# Fitting a Minibinder to a DinB Family Protein

This site on a DinB family protein poses a problem of mixed chemistry. Alanines and leucines lie beside charged side chains and glutamines, and a loop exposes backbone groups that need hydrogen-bond partners. A binder must cover the nonpolar surface without leaving polar groups buried and unpaired.

Target sequence: MTDAEWDELLKELDAHRQHIEAWEPDAPKPDAARCVQSRHRTLAHLRACQETWLAACLAFAERPGASLKLLHPWRLFDQQSYALGSWDEHRRAFLTDRQRLLELLRTCDRTIGGKVNGNSYTIESLIAGRVAAHERHHLFDPR

Starting minibinder, 65 residues: MVIFIDPRSPRRFVRLLRALARLGIGTIILSASDRRLYRRHRRVLERFLRRNPDAPMSLGYEERP

All structures and binding effects described here come from computation, not experiment.

Initially, binder V2, F4 and T27 rest against the target's A55 to R63 segment, and binder I29 meets target L68. The binder's third strand and the loop after it pair with the backbone of target K69 and S67. Each design is made from, and compared with, the best sequence so far, called the template. Mutations carry forward only when a design improves on it.

## 1. P53Q and L59E

Binder P53, in a loop, grazes target Q79, while L59, in the third strand, lightly touches target K69 and L71. The design is predicted to bind much more weakly. No reliable pose emerges. Losing proline's rigidity or replacing a nonpolar strand residue with a charged one could be responsible.

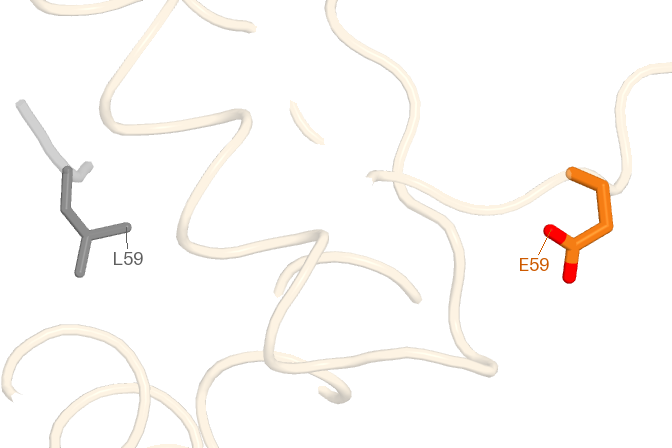
L59E is overlaid on the template's pose, with no target residue near enough to draw; close-ups show old side chains in gray, new ones in orange and target residues in blue. Each close-up shows one of several predicted models, with close polar atoms joined by dashes; some don't hold up in repeat predictions, and the text doesn't count them.

## 2. P53E and E62H

Binder P53 sits at the edge of target Q79, and binder E62 forms a salt bridge with target R63. The modelled interface deteriorates sharply, leaving the binder's placement uncertain. Mostly neutral histidine is probably a poor substitute for a carboxylate beside arginine, though the proline mutation may contribute.

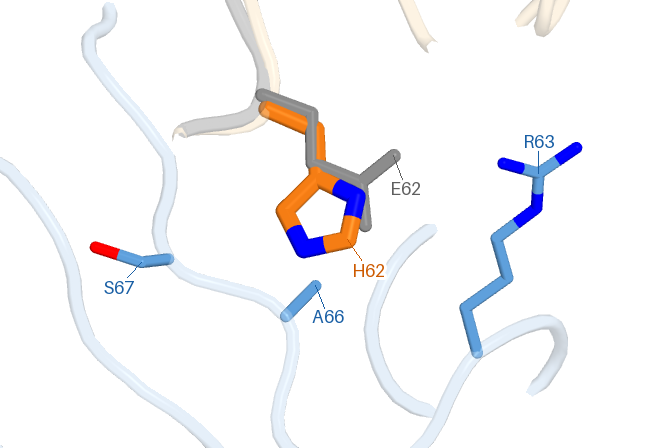
E62H is shown with target R63, A66 and S67.

## 3. E62P

Binder E62, the partner of target R63, now changes alone. Predicted binding is far weaker, and no dependable complex forms. Proline removes the charge but also restricts the backbone and lacks an amide hydrogen, so strand distortion may matter as much as the salt bridge.

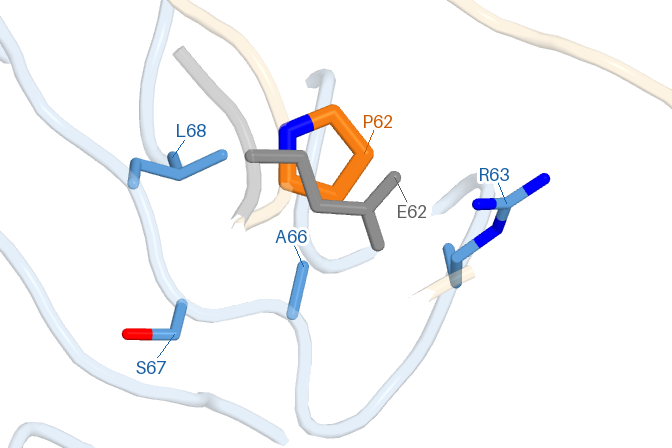
E62P appears beside target R63, A66, S67 and L68.

## 4. Y61R and E62I

Binder Y61 lies against target K69 and pairs with its backbone, while binder E62 bridges to target R63. This design is predicted to bind far more weakly. Its contacts are unresolved, but adding a positive charge and removing a negative one plausibly suits this basic patch poorly.

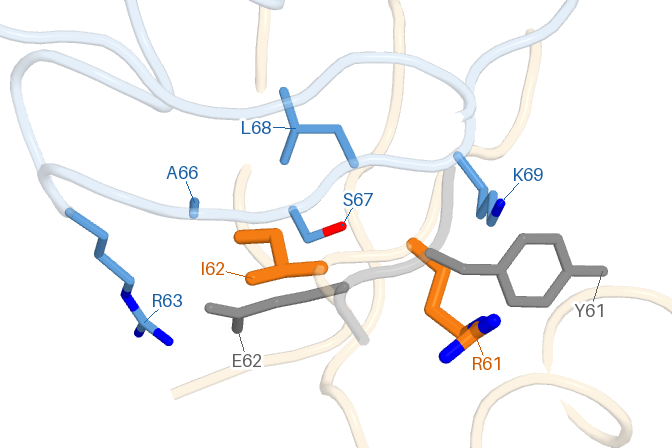
Y61R and E62I are shown with target R63 and A66 through K69.

## 5. E62L and E63D

Binder E62 pairs with target R63. Binder E63 hydrogen-bonds to target S67, including backbone to backbone, and meets target K69 through packing and a salt bridge. With both mutated, the modelled interface deteriorates greatly. No pose is trustworthy. Leucine cannot pair with a charge, and aspartate offers less packing surface; either could be costly.

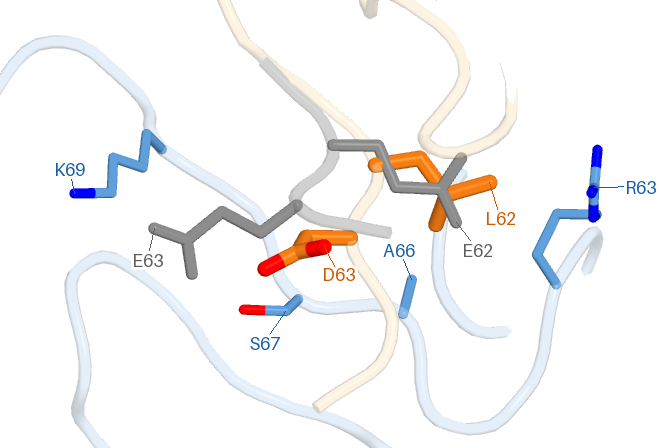
E62L and E63D appear with target R63, A66, S67 and K69.

## 6. I29R and L59S

Binder I29, in the second strand, rests on target L68, and binder L59 brushes target K69 and L71. Much weaker binding is predicted, without a settled pose. Arginine probably brings charge into a nonpolar contact, while serine may make the third strand less stable.

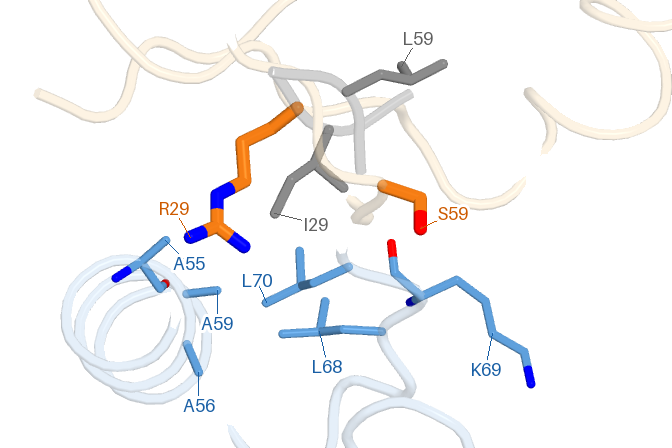
I29R and L59S are overlaid on the template's pose near target A55, A59, L68 and L70.

## 7. Y61Q

The sole mutation replaces binder Y61, which lies along target K69. The modelled interface deteriorates severely, and the binder cannot be placed reliably. Glutamine could make the same backbone hydrogen bond, which suggests that the ring matters, either by covering lysine's hydrocarbon stem or by supporting the strand.

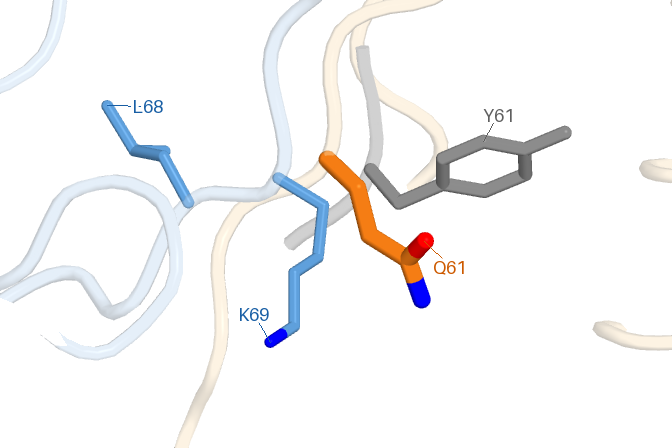
Y61Q is overlaid on the template's pose beside target L68 and K69.

## 8. T27V and L59I

Binder T27 sits against target A55, and binder L59 has marginal contact with target K69 and L71. The design is predicted to bind more weakly. Both mutations roughly preserve size, but one removes a hydroxyl and the other moves a branch. Without a credible pose, the contacts offer no explanation.

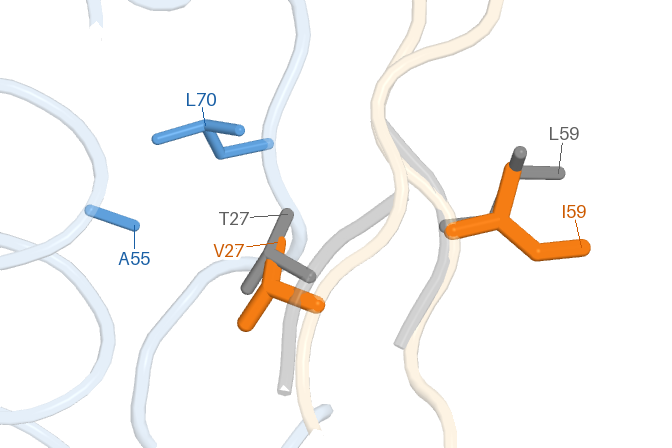
T27V and L59I are shown with target A55 and L70.

## 9. M57S and E63Q

Binder M57 makes backbone hydrogen bonds to target Q79 and Q80, while binder E63 engages target S67 and K69. Predicted binding weakens greatly, and the new contacts are uncertain. Serine gives up methionine's nonpolar bulk and glutamine removes a charge, but their effects cannot be separated.

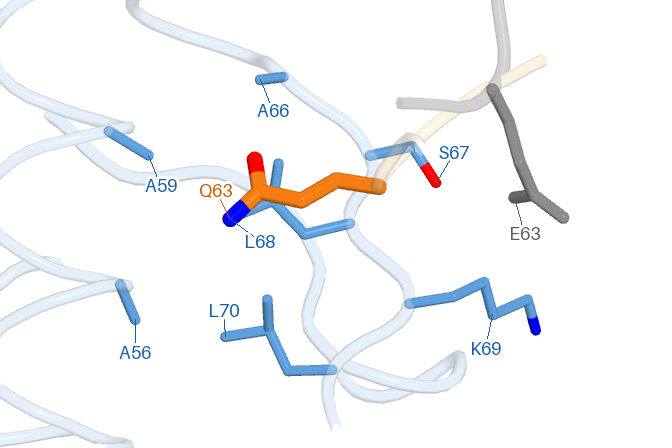
E63Q is overlaid on the template's pose among target residues including S67, L68 and K69.

## 10. R12E

Binder R12, in the first helix, has no lasting contact with the target. With its charge reversed, the design is predicted to bind more tightly and becomes the template. E12 makes no steady contact either, so contacts do not explain the gain. It may ease repulsion within the arginine-rich binder.

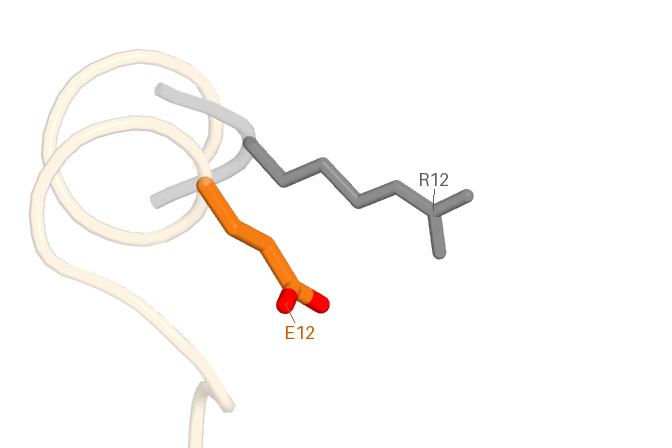
R12E is shown with no target residue close enough to draw.

## 11. L59F and E63N

In this template, binder L59 just reaches target L71, and binder E63 still engages target S67 and K69. The modelled interface deteriorates markedly, with no convincing pose. Phenylalanine may crowd its surroundings, or short, polar asparagine may cover the lysine poorly.

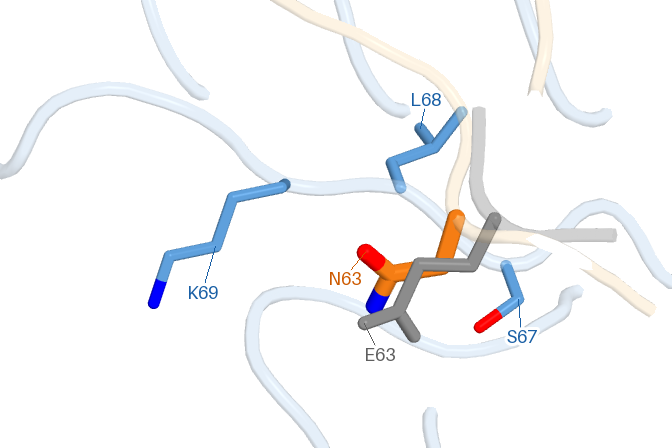
E63N appears with target S67, L68 and K69.

## 12. M1D

The binder's first residue, M1, skims target L58 and R100. The design is predicted to bind much more weakly. No clear pose remains, and such light contacts hardly explain the loss. One possibility is that a carboxylate is unwelcome beside the nonpolar patch that binder V2 covers.

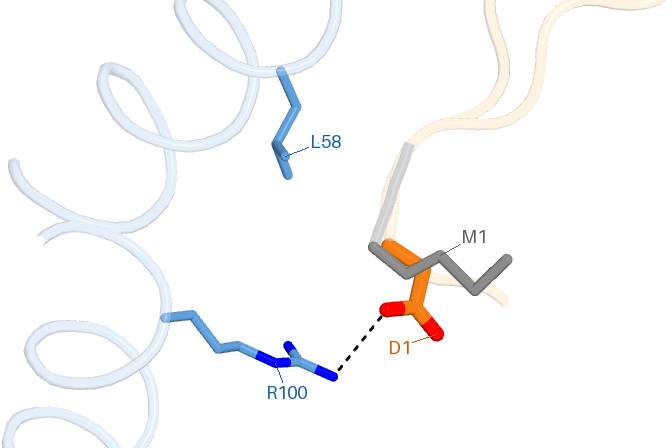
M1D is shown with target L58 and R100.

## 13. S58A

Binder S58, in the third strand, makes glancing contact with target L71, L76, Q79 and Q80. Alanine here gives far weaker predicted binding and an uncertain pose. It removes the hydroxyl without adding bulk and generally favors helices over strands, which may explain the result.

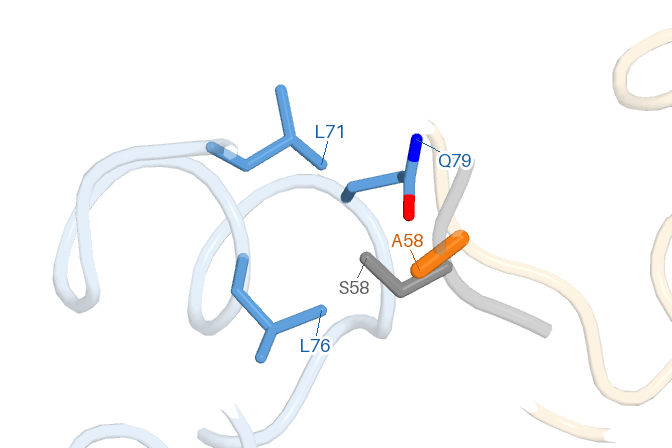
S58A appears beside target L71, L76 and Q79.

## 14. M57N and Y61F

Binder M57 makes a backbone hydrogen bond to target Q80, and binder Y61 lies against target K69. The modelled interface deteriorates. Yet F61 keeps tyrosine's packing and backbone pairing, while N57 hydrogen-bonds to target E51, makes backbone bonds to target Q79 and Q80, and rests against Q80. These added contacts do not explain the loss; burying a polar amide may cost more than it returns.

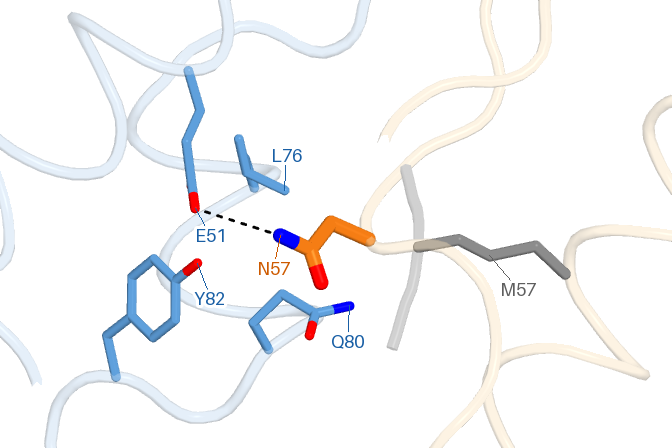
M57N is shown with target E51, L76, Q80 and Y82.

## 15. G60R and E63D

Binder G60 lightly touches target K69 and L70, and binder E63 contacts target S67 and K69. Binding is predicted to be far weaker, with no reliable placement. There may be no room for arginine where glycine sat, although E63D, also present in design 5, could contribute.

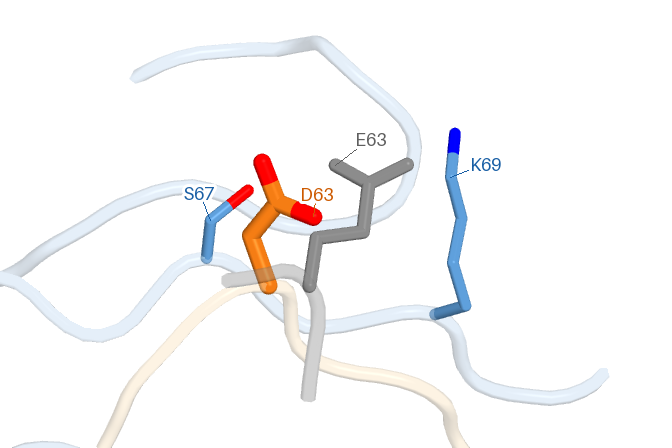
E63D is overlaid on the template's pose beside target S67 and K69.

## 16. A32L and P56R

Both mutations fall in binder loops, where A32 has no steady target contact and P56 grazes target Q80. The modelled interface improves, and both join R12E in the template.

R56 forms a salt bridge with target E89, though it also approaches the like charge of target R47. L32 makes no lasting contact. Elsewhere, binder F4 gains packing against target L68, binder S31 loses its hydrogen bond to target R63, and binder R64 no longer sits near that arginine. The gain could reflect the bridge, the packing or reduced repulsion, so neither mutation earns sole credit.

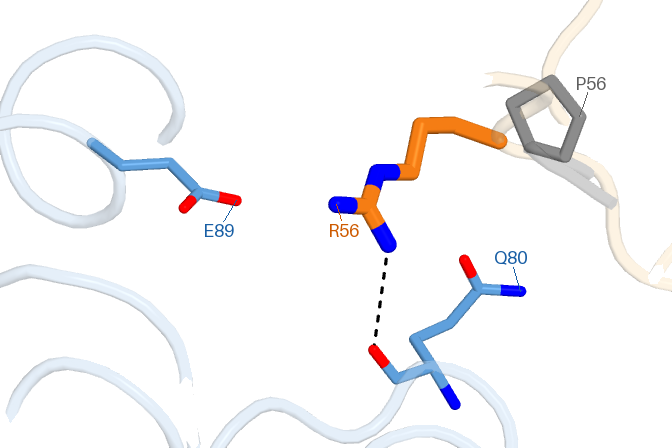
P56R appears with target Q80 and E89.

## 17. R56L and Y61D

Binder R56 pairs with target E89 near target R47, and binder Y61 covers target K69. This design is predicted to bind far more weakly, and its pose is unresolved. Leucine cannot keep the salt bridge, but design 7 suggests that losing the aromatic ring could be enough.

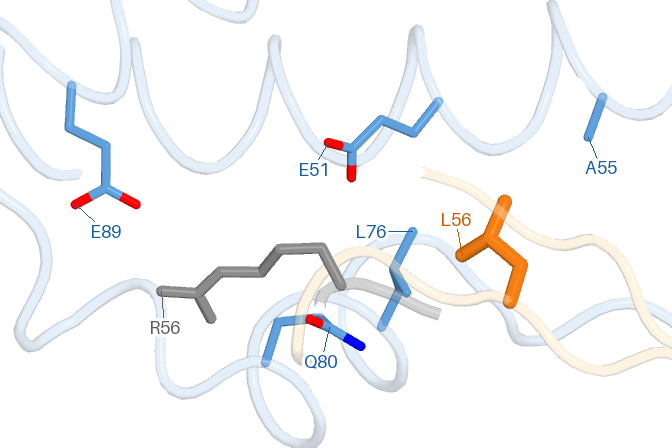
R56L is overlaid on the template's pose near target E51, A55, L76, Q80 and E89.

## 18. S58I

Binder S58 only brushes target L71, L76, Q79 and Q80. With isoleucine in its place, the design is predicted to bind more weakly. I58 packs against target L76, but binder F4 and I29 both lose their packing with target L68. The larger side chain may gain its local contact by shifting the whole binder.

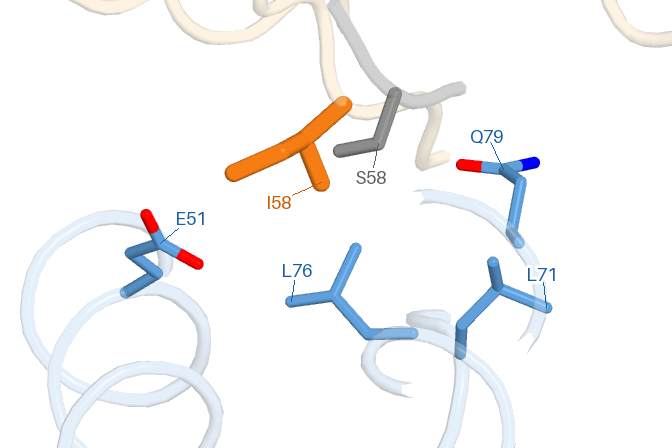
S58I is shown with target E51, L71, L76 and Q79.

## 19. S58V and E63I

Binder S58, at the edge of target L71 and L76, changes together with binder E63, the partner of target S67 and K69. The design is predicted to bind more tightly, and both mutations are kept.

V58 nestles against both leucines, while the contacts with target L68 survive. I63 gives up the salt bridge and one hydrogen bond, but retains backbone pairing with target S67 and packing against target K69. Valine plausibly fits a space that alanine underfills and isoleucine overfills, and both new residues favor an extended backbone. Neither mutation is tested alone.

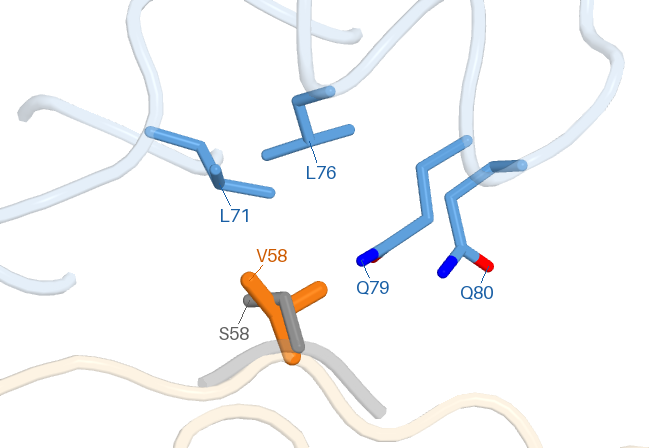
S58V appears with target L71, L76, Q79 and Q80.

## What this target wants from a binder

Design 19 is the best overall. It carries R12E, A32L, P56R, S58V and E63I, has a confidently modelled interface, and is predicted to bind much more tightly than the starting minibinder.

Final sequence: MVIFIDPRSPREFVRLLRALARLGIGTIILSLSDRRLYRRHRRVLERFLRRNPDARMVLGYEIRP

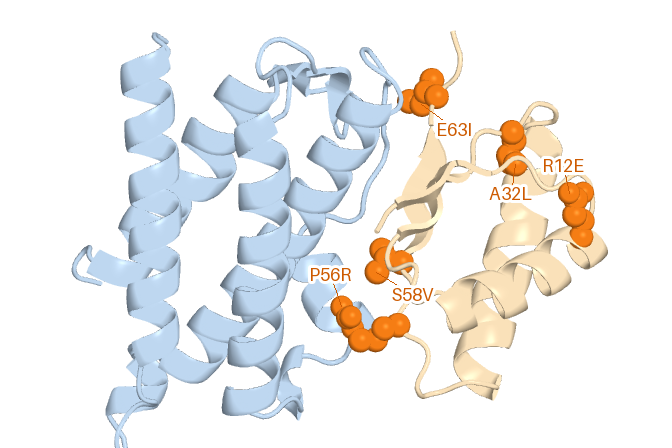
The final complex shows the target in pale blue and the binder in pale orange, with side chains that differ from the start as orange spheres.

The predictions favor closely fitted cover for the target's nonpolar surface. Binder V2, F4, T27 and I29 together cover target A55, L58, A59 and L68, while a compact, branched valine at binder position 58 reaches target L71 and L76.

Along the target's loop, they favor backbone pairing from binder positions 61 and 63, with an aromatic ring at 61 and a side chain at 63 that can pack against target K69 but need not be charged. Binder position 62 does best as glutamate, facing target R63, which also regains its hydrogen bond to binder S31. Glutamate at binder position 12 helps without steady contact. The case for binder R56 is less clear, since the final model keeps it near target R47 but lacks its bridge to target E89.

The predictions disfavor aspartate at binder position 1, alanine or isoleucine at 58, loss of the ring at 61 and proline at 62. Arginine at 29 or 60 and replacements for binder L59 also look unfavorable, though that evidence comes only from paired mutations.